User: The target is an archaeal antitoxin Xre/MbcA/ParS-like toxin-binding domain-containing protein.

Target: MYIDDLLKQDKFKELDTFLSEEMHKYAGNDLVKQMLKIWESEASARNWFYSKIIALGNKRPYDFCKEGKIKEVSNLLGRIEHGVYS

Starting nanobody: QVQLQESGGGLVQPGGSLRLSCAASGRTDGILVMSWFRQAPGKEREFVAVALLIGGKAFYADSVQGRFTVSRDDAKNTVYLQMNSLKPEDTAVYYCAIQRNLEFSEDNMYWGQGTQVTVSS

This is the structural model for those sequences.
């Protein structure tokens, strides 16, 4: 119980805000729109953007976008959206 | 499995300094967030600091703001807590914790064993 109460403090909300700002900065408007279409919320898009993804060689979408590989992330989202996995 | 080992605790006089270390080993890939918590005897565990391992951003509890600083050594998978201007009320067991995602909850955090910091004359 007590740990969960600590995690609701304003400092963790500042962390969420910072991570959203970083996501918008490195992904750009088009990719963010694509993510929000698929994940349907800012929080879910953030969680995905900062998660390690097997299809990206166990790197994060964030890592790819920082390296300028935004198209590879967009292509992955296209496959997810249209159910092309095989 | 990831393993966390805190070190650097000890006895120090008020006004003194200590640097705590949290070394991660084993499955260290994908660690996103490292946090510091502390617990004094008979008190609840409280937040001290949180560091993003991407982008270098850190946030601090008001009680330690300006006195404590988080830094890291990426090559060693180690995060440090520099504690300056220590006060008796900083006396506690200090714990580091890590997460691989952004859901902050007790069930999603991996904890170290803790290191004792005692600030006394």
């Amino acid at each position: 119980m007590y740990i969960d109460d600590l995690l609701k403090q304003d400092k963790f909300k500042e962390l969420d805000t910072f991570l959203s700002e970083e996501m918008h900065k490195y992904a750009g408007n088009d990719l963010v729109k694509q993510m929000l279409k698929i994940w349907e919320s800012e929080a879910s898009a953030r969680n995905w953007f900062y998660s390690k993804i097997i299809a990206l060689g166990n790197k994060r979408p964030y890592d790819f976008c920082k390296e300028g590989k935004i198209k590879e992330v967009s292509n992955l989202l296209g496959r997810i959206e249209h159910g092309v996995y095989s | 499995q990831v393993q966390l080992q805190e070190s650097g605790g000890g006895l120090v006089q008020p006004g003194g300094s200590l640097r705590l270390s949290c070394a991660a080993s084993g499955r260290t890939d994908g660690i996103l967030v490292m946090s510091w918590f502390r617990q004094a005897p008979g008190k609840e565990r409280e937040f001290v600091a949180v560091a993003l391992l991407i982008g270098g951003k850190a946030f601090y509890a008001d009680s330690v703001q300006g006195r404590f600083t988080v830094s890291r050594d990426d090559a060693k998978n180690t995060v440090y807590l520099q504690m300056n201007s220590l006060k008796p009320e900083d006396t506690a067991v200090y714990y580091c914790a890590i997460q691989r995602n952004l859901e902050f909850s007790e069930d999603n955090m991996y904890w170290g064993q803790g290191t004792q910091v005692t600030v006394s004359s």

All structures and binding outcomes here are predicted, not measured. What does Leu52Phe/Lys57Glu do to the nanobody in the first round?

Model: Predicted affinity falls. In CDR2, Leu52 rests against target Leu15 and Phe18, and Lys57 also lies against Phe18. The variant has no reliable pose, so crowding by the new ring and a poor fit for the acid are only possibilities.

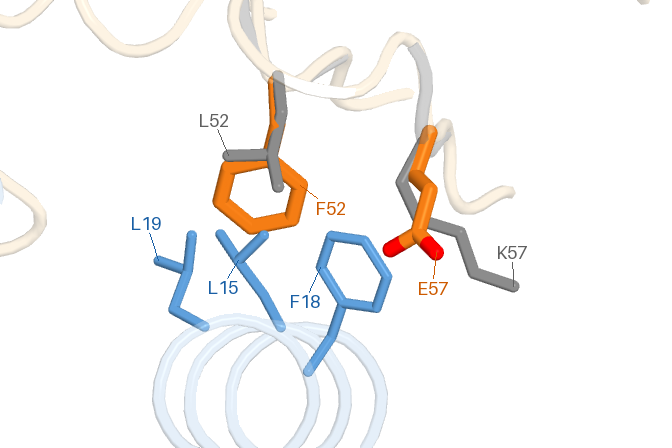
Leu52Phe/Lys57Glu is overlaid on the earlier pose, with old side chains gray, new ones orange, and target Leu15, Phe18 and Leu19 blue. Each close-up shows one of several predicted models, with close polar atoms joined by dashes; only those that persist from model to model count as bonds in the text.

User: What about Val50Tyr/Ser105Trp?

Model: The modelled interaction gets weaker. Val50 in CDR2 sits against target Phe12, while Ser105 in CDR3 grazes target Asp4. Both replacements are much larger and may not fit, though their contacts cannot be assigned with confidence.

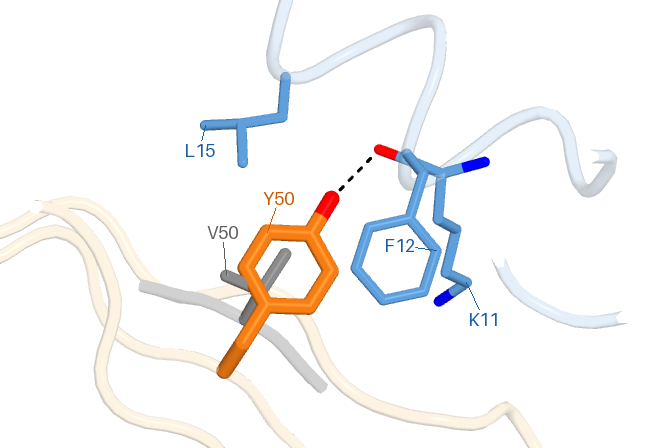
Val50Tyr is shown with target Lys11, Phe12 and Leu15.

User: And Leu32Gln/Leu102Phe?

Model: This pair underperforms in silico. Leu32 in CDR1 brushes target Tyr50 and Arg60, and Leu102 in CDR3 nestles against target Leu19 and Arg46. Phenylalanine may be too bulky there, but the variant's placement is uncertain and either substitution could be responsible.

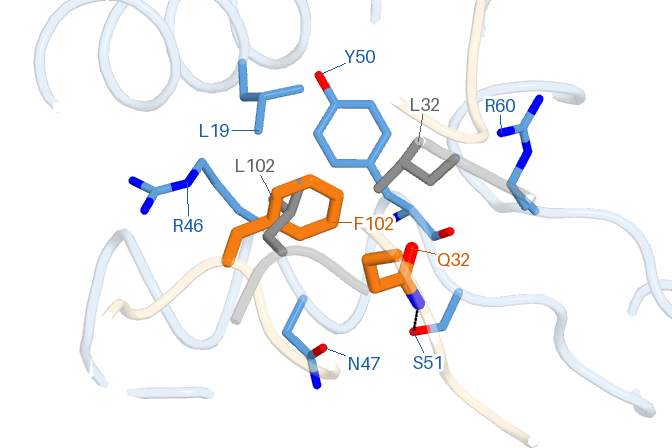
Leu32Gln/Leu102Phe appears with target Leu19, Arg46, Tyr50 and Arg60.

User: How does Phe104Ile/Ser105Gly fare?

Model: It comes out behind in the prediction. The CDR3 ring of Phe104 covers a hydrophobic patch of target Leu7, Phe12 and Leu15. No dependable pose emerges, but isoleucine may cover less of that patch, and glycine may loosen the loop.

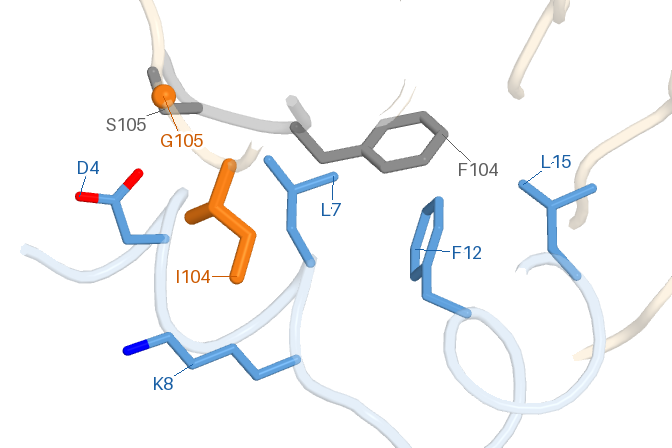
Phe104Ile/Ser105Gly is drawn with target Asp4, Leu7, Phe12 and Leu15.

User: What happens with Phe59Thr/Leu102Val?

Model: Predicted affinity rises, and this becomes the working design. In CDR2, Thr59 keeps the ring's contacts with target Lys11 and Leu15 but gives up Glu14. Val102 retains target Leu19 and Arg46 and adds Tyr50.

Elsewhere, binder Val50 gains target Leu15, binder Gly30 loses its backbone hydrogen bond to target Arg60, and binder Glu106 approaches the similarly charged target Asp4. Smaller side chains may let the nanobody settle better against the helices, though neither substitution is tested alone.

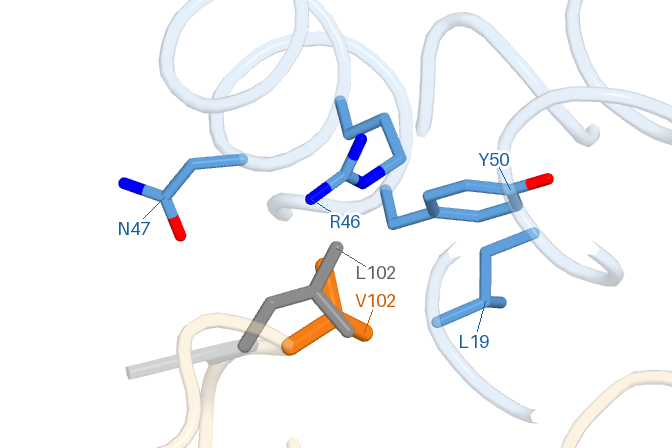
Leu102Val is shown with target Leu19, Arg46, Asn47 and Tyr50.

User: What does Leu52Val/Lys57Leu do on that background?

Model: The modelled interaction gets much weaker. Binder Leu52 spans target Leu15, Phe18 and Leu19 in the working design, with binder Lys57 alongside Phe18. The variant cannot be placed reliably, but valine may be too short to bridge those helical residues.

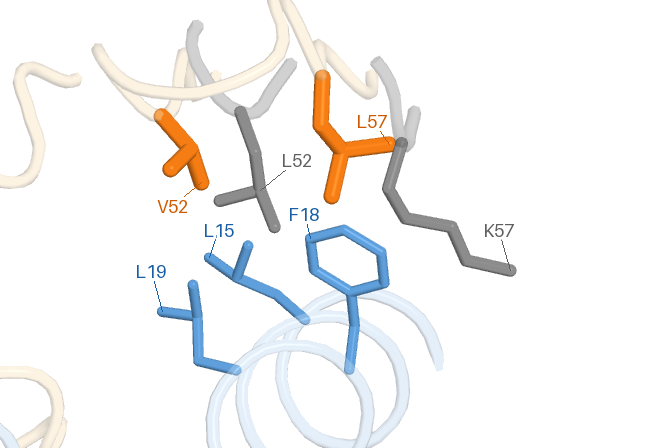
Leu52Val/Lys57Leu appears with target Leu15, Phe18 and Leu19.

User: And Glu103Asp/Phe104Asp?

Model: Predicted affinity falls sharply. In CDR3, Glu103 only skims target Asn47, whereas Phe104 presses against target Phe12, Leu15 and Asp16. The new contacts are unresolved, but an acid at 104 would plausibly sacrifice hydrophobic packing and repel Asp16.

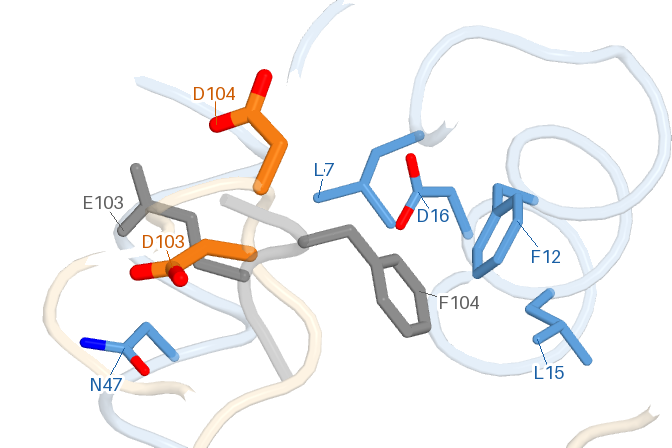
Glu103Asp/Phe104Asp is overlaid on the earlier pose with target Phe12, Leu15, Asp16 and Asn47.

User: How about Leu52Val/Glu106Tyr?

Model: It is predicted to bind far more weakly. Glu106 in CDR3 leans on target Ile3 and has a backbone hydrogen bond with target Asp4, despite their like charges. With no trustworthy pose, the effect of replacing it cannot be separated from that of shortening binder Leu52 again.

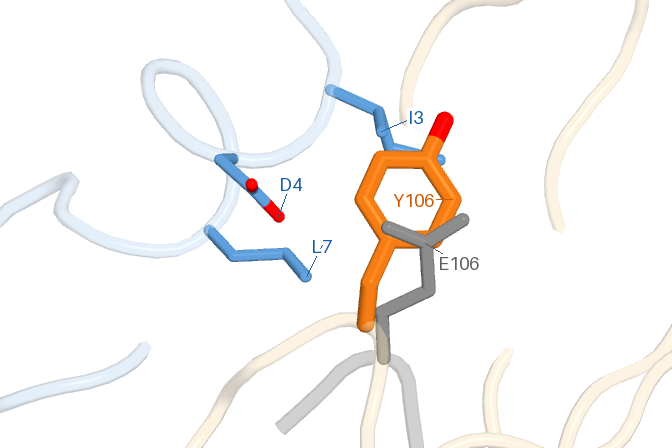
Glu106Tyr is shown with target Ile3, Asp4 and Leu7.

User: What comes of Asp29Val/Leu32Glu?

Model: It comes out far behind in the prediction. In CDR1, Asp29 lightly touches target Lys52, and Leu32 now lies against target Tyr50 and Arg60. Glutamate might seem a natural partner for that arginine, but no convincing pose supports the pairing. Losing leucine's packing or the acid near Lys52 may matter more.

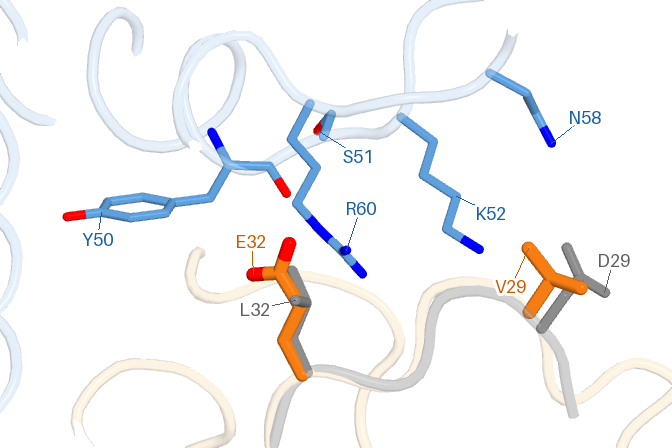
Asp29Val/Leu32Glu is overlaid on the earlier pose with target Tyr50, Lys52 and Arg60.

User: And Leu32Phe/Lys57Arg?

Model: This variant underperforms badly in silico, and its binding position is uncertain. Position 32 stays hydrophobic and 57 stays positive, which suggests that shape matters beside target Tyr50 and Arg60, beside target Phe18, or at both sites.

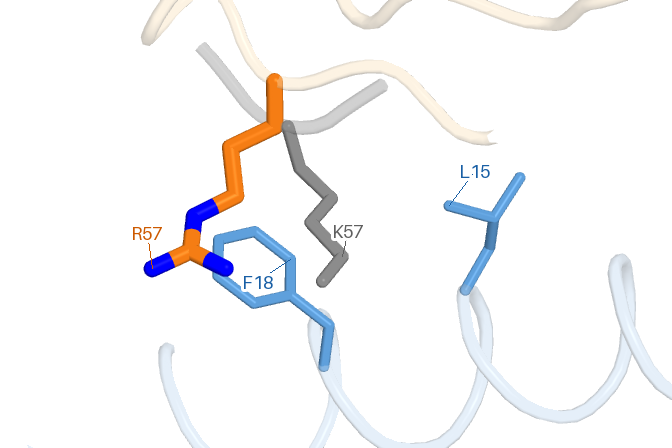
Lys57Arg is overlaid on the earlier pose with target Leu15 and Phe18.

User: What about Gly55Ile/Lys57Arg?

Model: Predicted affinity drops steeply. Gly55 in CDR2 just reaches target Phe18 and Tyr62, and isoleucine could crowd them or strain the loop, though no firm pose shows this. Arginine at 57 features in both this round and the previous one, but is not isolated in either.

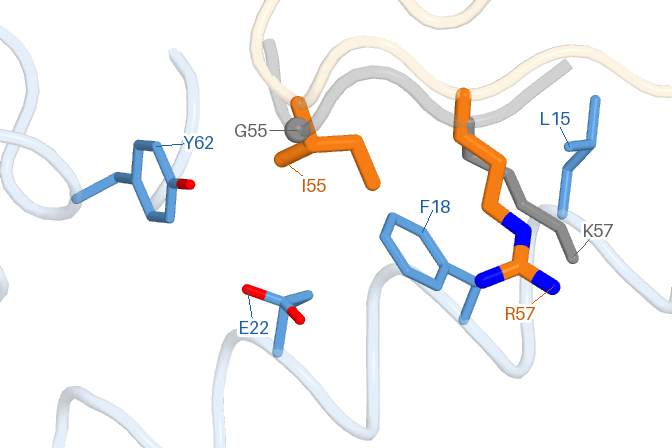
Gly55Ile/Lys57Arg is overlaid on the earlier pose with target Leu15, Phe18, Glu22 and Tyr62.

User: How does Ile54Val/Thr59Phe do?

Model: The modelled interaction gets weaker. In CDR2, Val54 keeps isoleucine's contacts with target Arg60 and Tyr62 and adds Tyr50. The restored Phe59 holds target Leu15 but trades Lys11 for Glu14. The result fits a preference for threonine at 59, although these contacts do not clearly explain it.

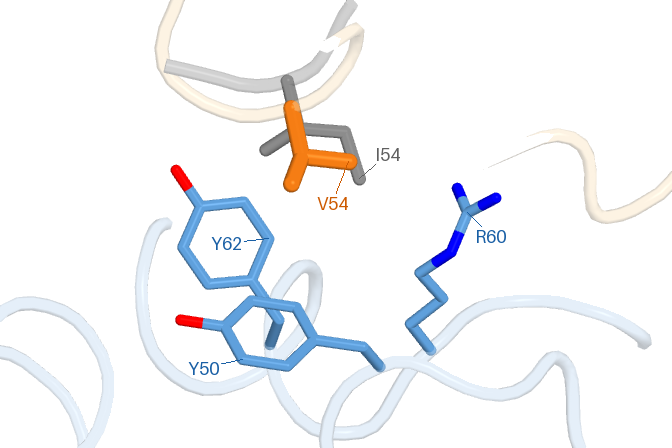
Ile54Val is shown with target Tyr50, Arg60 and Tyr62.

User: And Gly30Gln/Val102Ser?

Model: Much weaker binding is predicted. Gly30 in CDR1 grazes target Lys52 and Arg60, while binder Val102 sits among target Leu19, Arg46 and Tyr50. The new arrangement is unclear, but serine probably offers too little nonpolar surface, and replacing glycine may restrict CDR1.

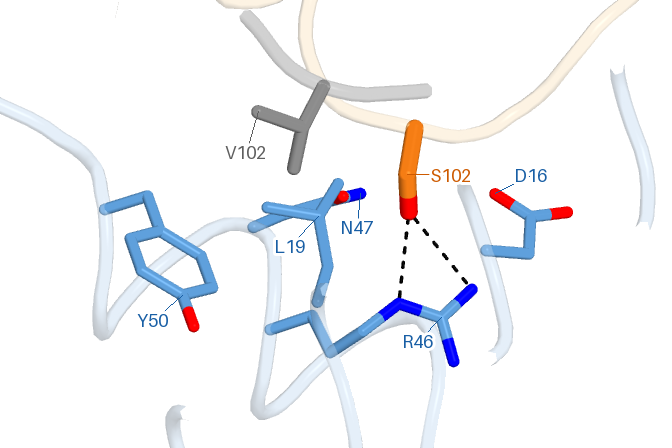
Val102Ser appears with target Leu19, Arg46 and Tyr50.

User: What does Thr59His/Phe104Leu give?

Model: It gives a large fall in predicted affinity. Binder Thr59 meets target Lys11 and Leu15, and binder Phe104 meets target Phe12, Leu15 and Asp16. Leucine may not replace the broad aromatic face, and histidine returns a ring to 59, but there is no reliable pose to check either idea.

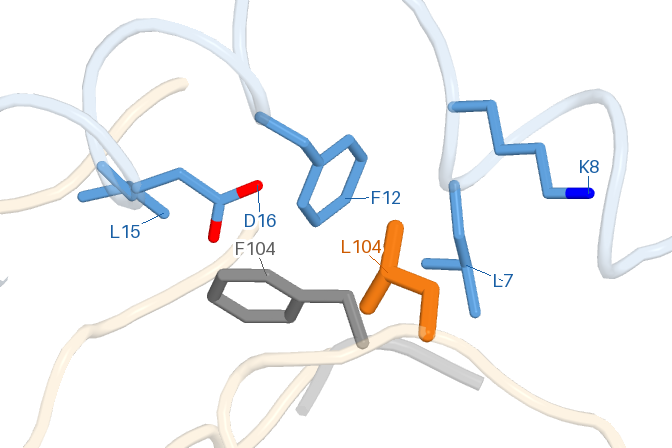
Phe104Leu is drawn with target Leu7, Phe12, Leu15 and Asp16.

User: How about Leu53Gln/Ser105Thr?

Model: The modelled interaction gets much stronger, and both substitutions join the working design. Leu53 in CDR2 has no consistent target contact, whereas Gln53 hydrogen bonds to target Arg60. Thr105, like serine, only brushes target Asp4 and Leu7. Binder Ile54 also gains target Leu19, while binder Thr59 loses target Lys11.

An amide oxygen suits arginine's hydrogen bond donors, making the new bond a plausible explanation, though threonine could also help by shaping CDR3.

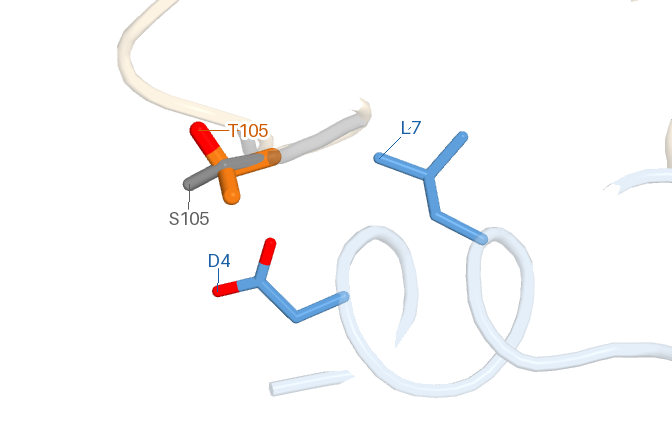
Ser105Thr is shown with target Asp4 and Leu7.

User: What happens with Leu52Asn/Phe104Tyr?

Model: It lands far behind in the prediction, without a credible pose. Binder Leu52 covers target Leu15, Phe18 and Leu19, and binder Phe104 covers target Phe12 and Leu15. Both substitutions bring polar groups to this greasy surface, where burying them is probably costly.

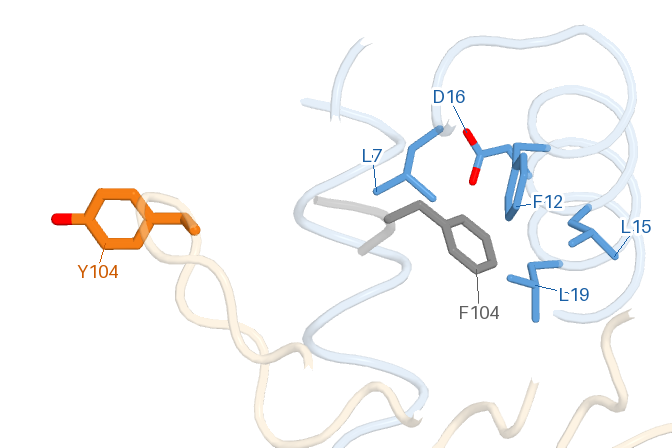
Phe104Tyr is overlaid on the earlier pose with target Leu7, Phe12, Leu15 and Leu19.

User: And Val50Ser/Glu106Phe?

Model: Predicted affinity falls a long way, and the pose shifts. Binder Ser50 only skims target Phe12 and Leu15, where valine sits firmly. Phe106 gives up glutamate's contacts with target Ile3 and Asp4 and merely grazes Asn47.

Binder Val102 loses target Leu19 and Tyr50, and binder Phe104 loses target Phe12. Binder Arg45, Phe47 and Asn101 gain contacts with target Leu6, Gln9 and Ser51, respectively, which apparently cannot make up for the lost hydrophobic packing.

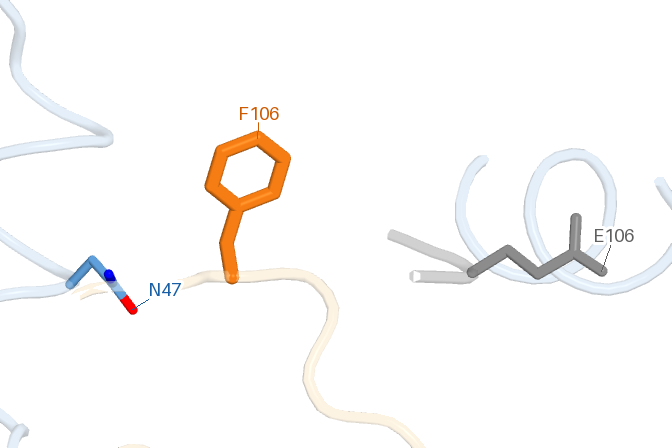
Glu106Phe is shown with target Asn47, with the old binder overlaid on the new pose.

User: What about Gly30His/Glu106Leu?

Model: It is predicted to bind much more weakly. Binder Gly30 scarcely reaches target Lys52, while binder Glu106 engages target Ile3 and Asp4. The variant's contacts are uncertain. Removing the like charge has now failed to help in three pairings, so glutamate's contacts may outweigh the repulsion, though each pairing includes another substitution.

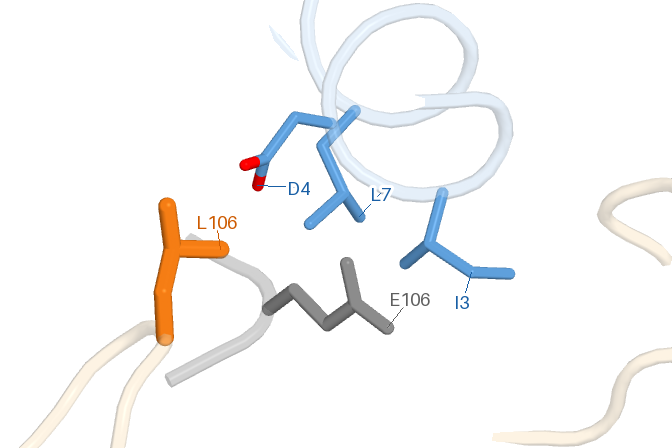
Glu106Leu is overlaid on the earlier pose with target Ile3, Asp4 and Leu7.

User: How does Leu32Asn/Arg100Tyr fare?

Model: It outperforms the working design in silico and is carried forward. Binder Leu32 by now only brushes target Tyr50 and Arg60, whereas Asn32 hydrogen bonds to the Tyr50 backbone and to Arg60. Position 100 in CDR3 has no persistent target contact as either residue.

Asparagine's short amide may have the reach and chemistry for these bonds, since the earlier variants carrying glutamine, glutamate or phenylalanine all fall behind. Those have different backgrounds and partners, however, and Tyr100 could contribute indirectly.

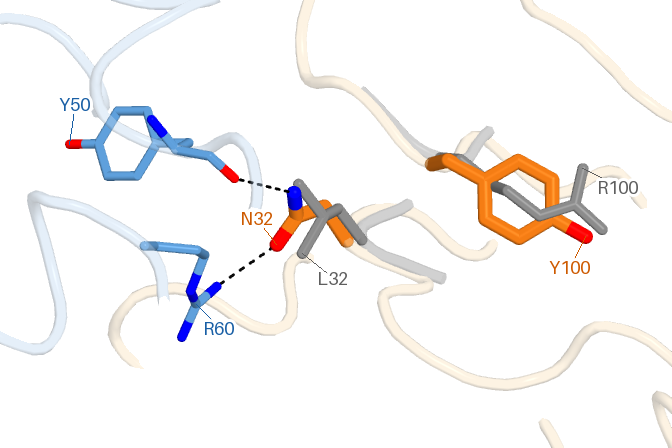
Leu32Asn/Arg100Tyr appears with target Tyr50 and Arg60.

User: Which design is best overall, and what does this target want?

Model: The best carries Leu32Asn/Leu53Gln/Phe59Thr/Arg100Tyr/Leu102Val/Ser105Thr. It has a confidently modelled interface and is predicted to bind far more tightly than the starting nanobody.

Final sequence: QVQLQESGGGLVQPGGSLRLSCAASGRTDGINVMSWFRQAPGKEREFVAVALQIGGKATYADSVQGRFTVSRDDAKNTVYLQMNSLKPEDTAVYYCAIQYNVEFTEDNMYWGQGTQVTVSS

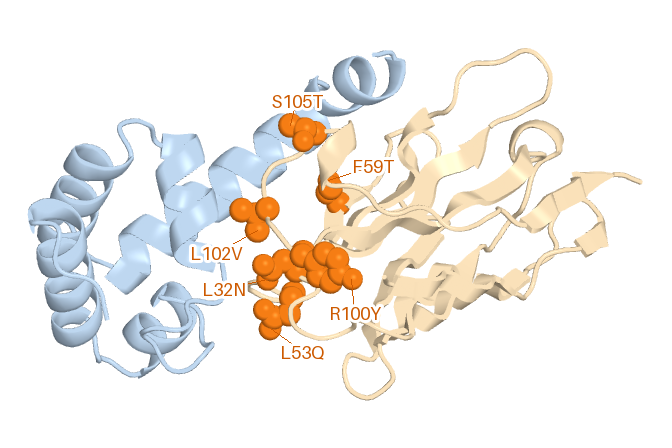
The final complex shows the target in pale blue and the binder in pale orange, with side chains that differ from the start as orange spheres.

The predictions favor closely fitted hydrophobic side chains over target Phe12, Leu15, Phe18 and Leu19: valine at binder positions 50 and 102, leucine at 52, isoleucine at 54 and phenylalanine at 104, flanked by Lys57 and a small threonine at 59. Around target Arg60 and the Tyr50 backbone, they favor neutral amides, supplied by binder Asn32 and Gln53.

Binder Asp29 and Asp62 form salt bridges with target Lys52 and Lys11, respectively, and binder Glu106 holds target Ile3 and Asp4. The framework's Phe37, Phe47 and Trp111, together with Met109 in CDR3, cover target Ile3, Leu6, Leu7, Lys11 and Phe12.

Because the substitutions come in pairs, each single preference is an inference. With that limit, the predictions argue against resizing binder residues 50, 52 and 104 or making them polar, placing serine or a ring at 102, and replacing Gly30, Gly55, Lys57 or Glu106. They favor preserving the hydrophobic center and adding hydrogen bonds at its edge.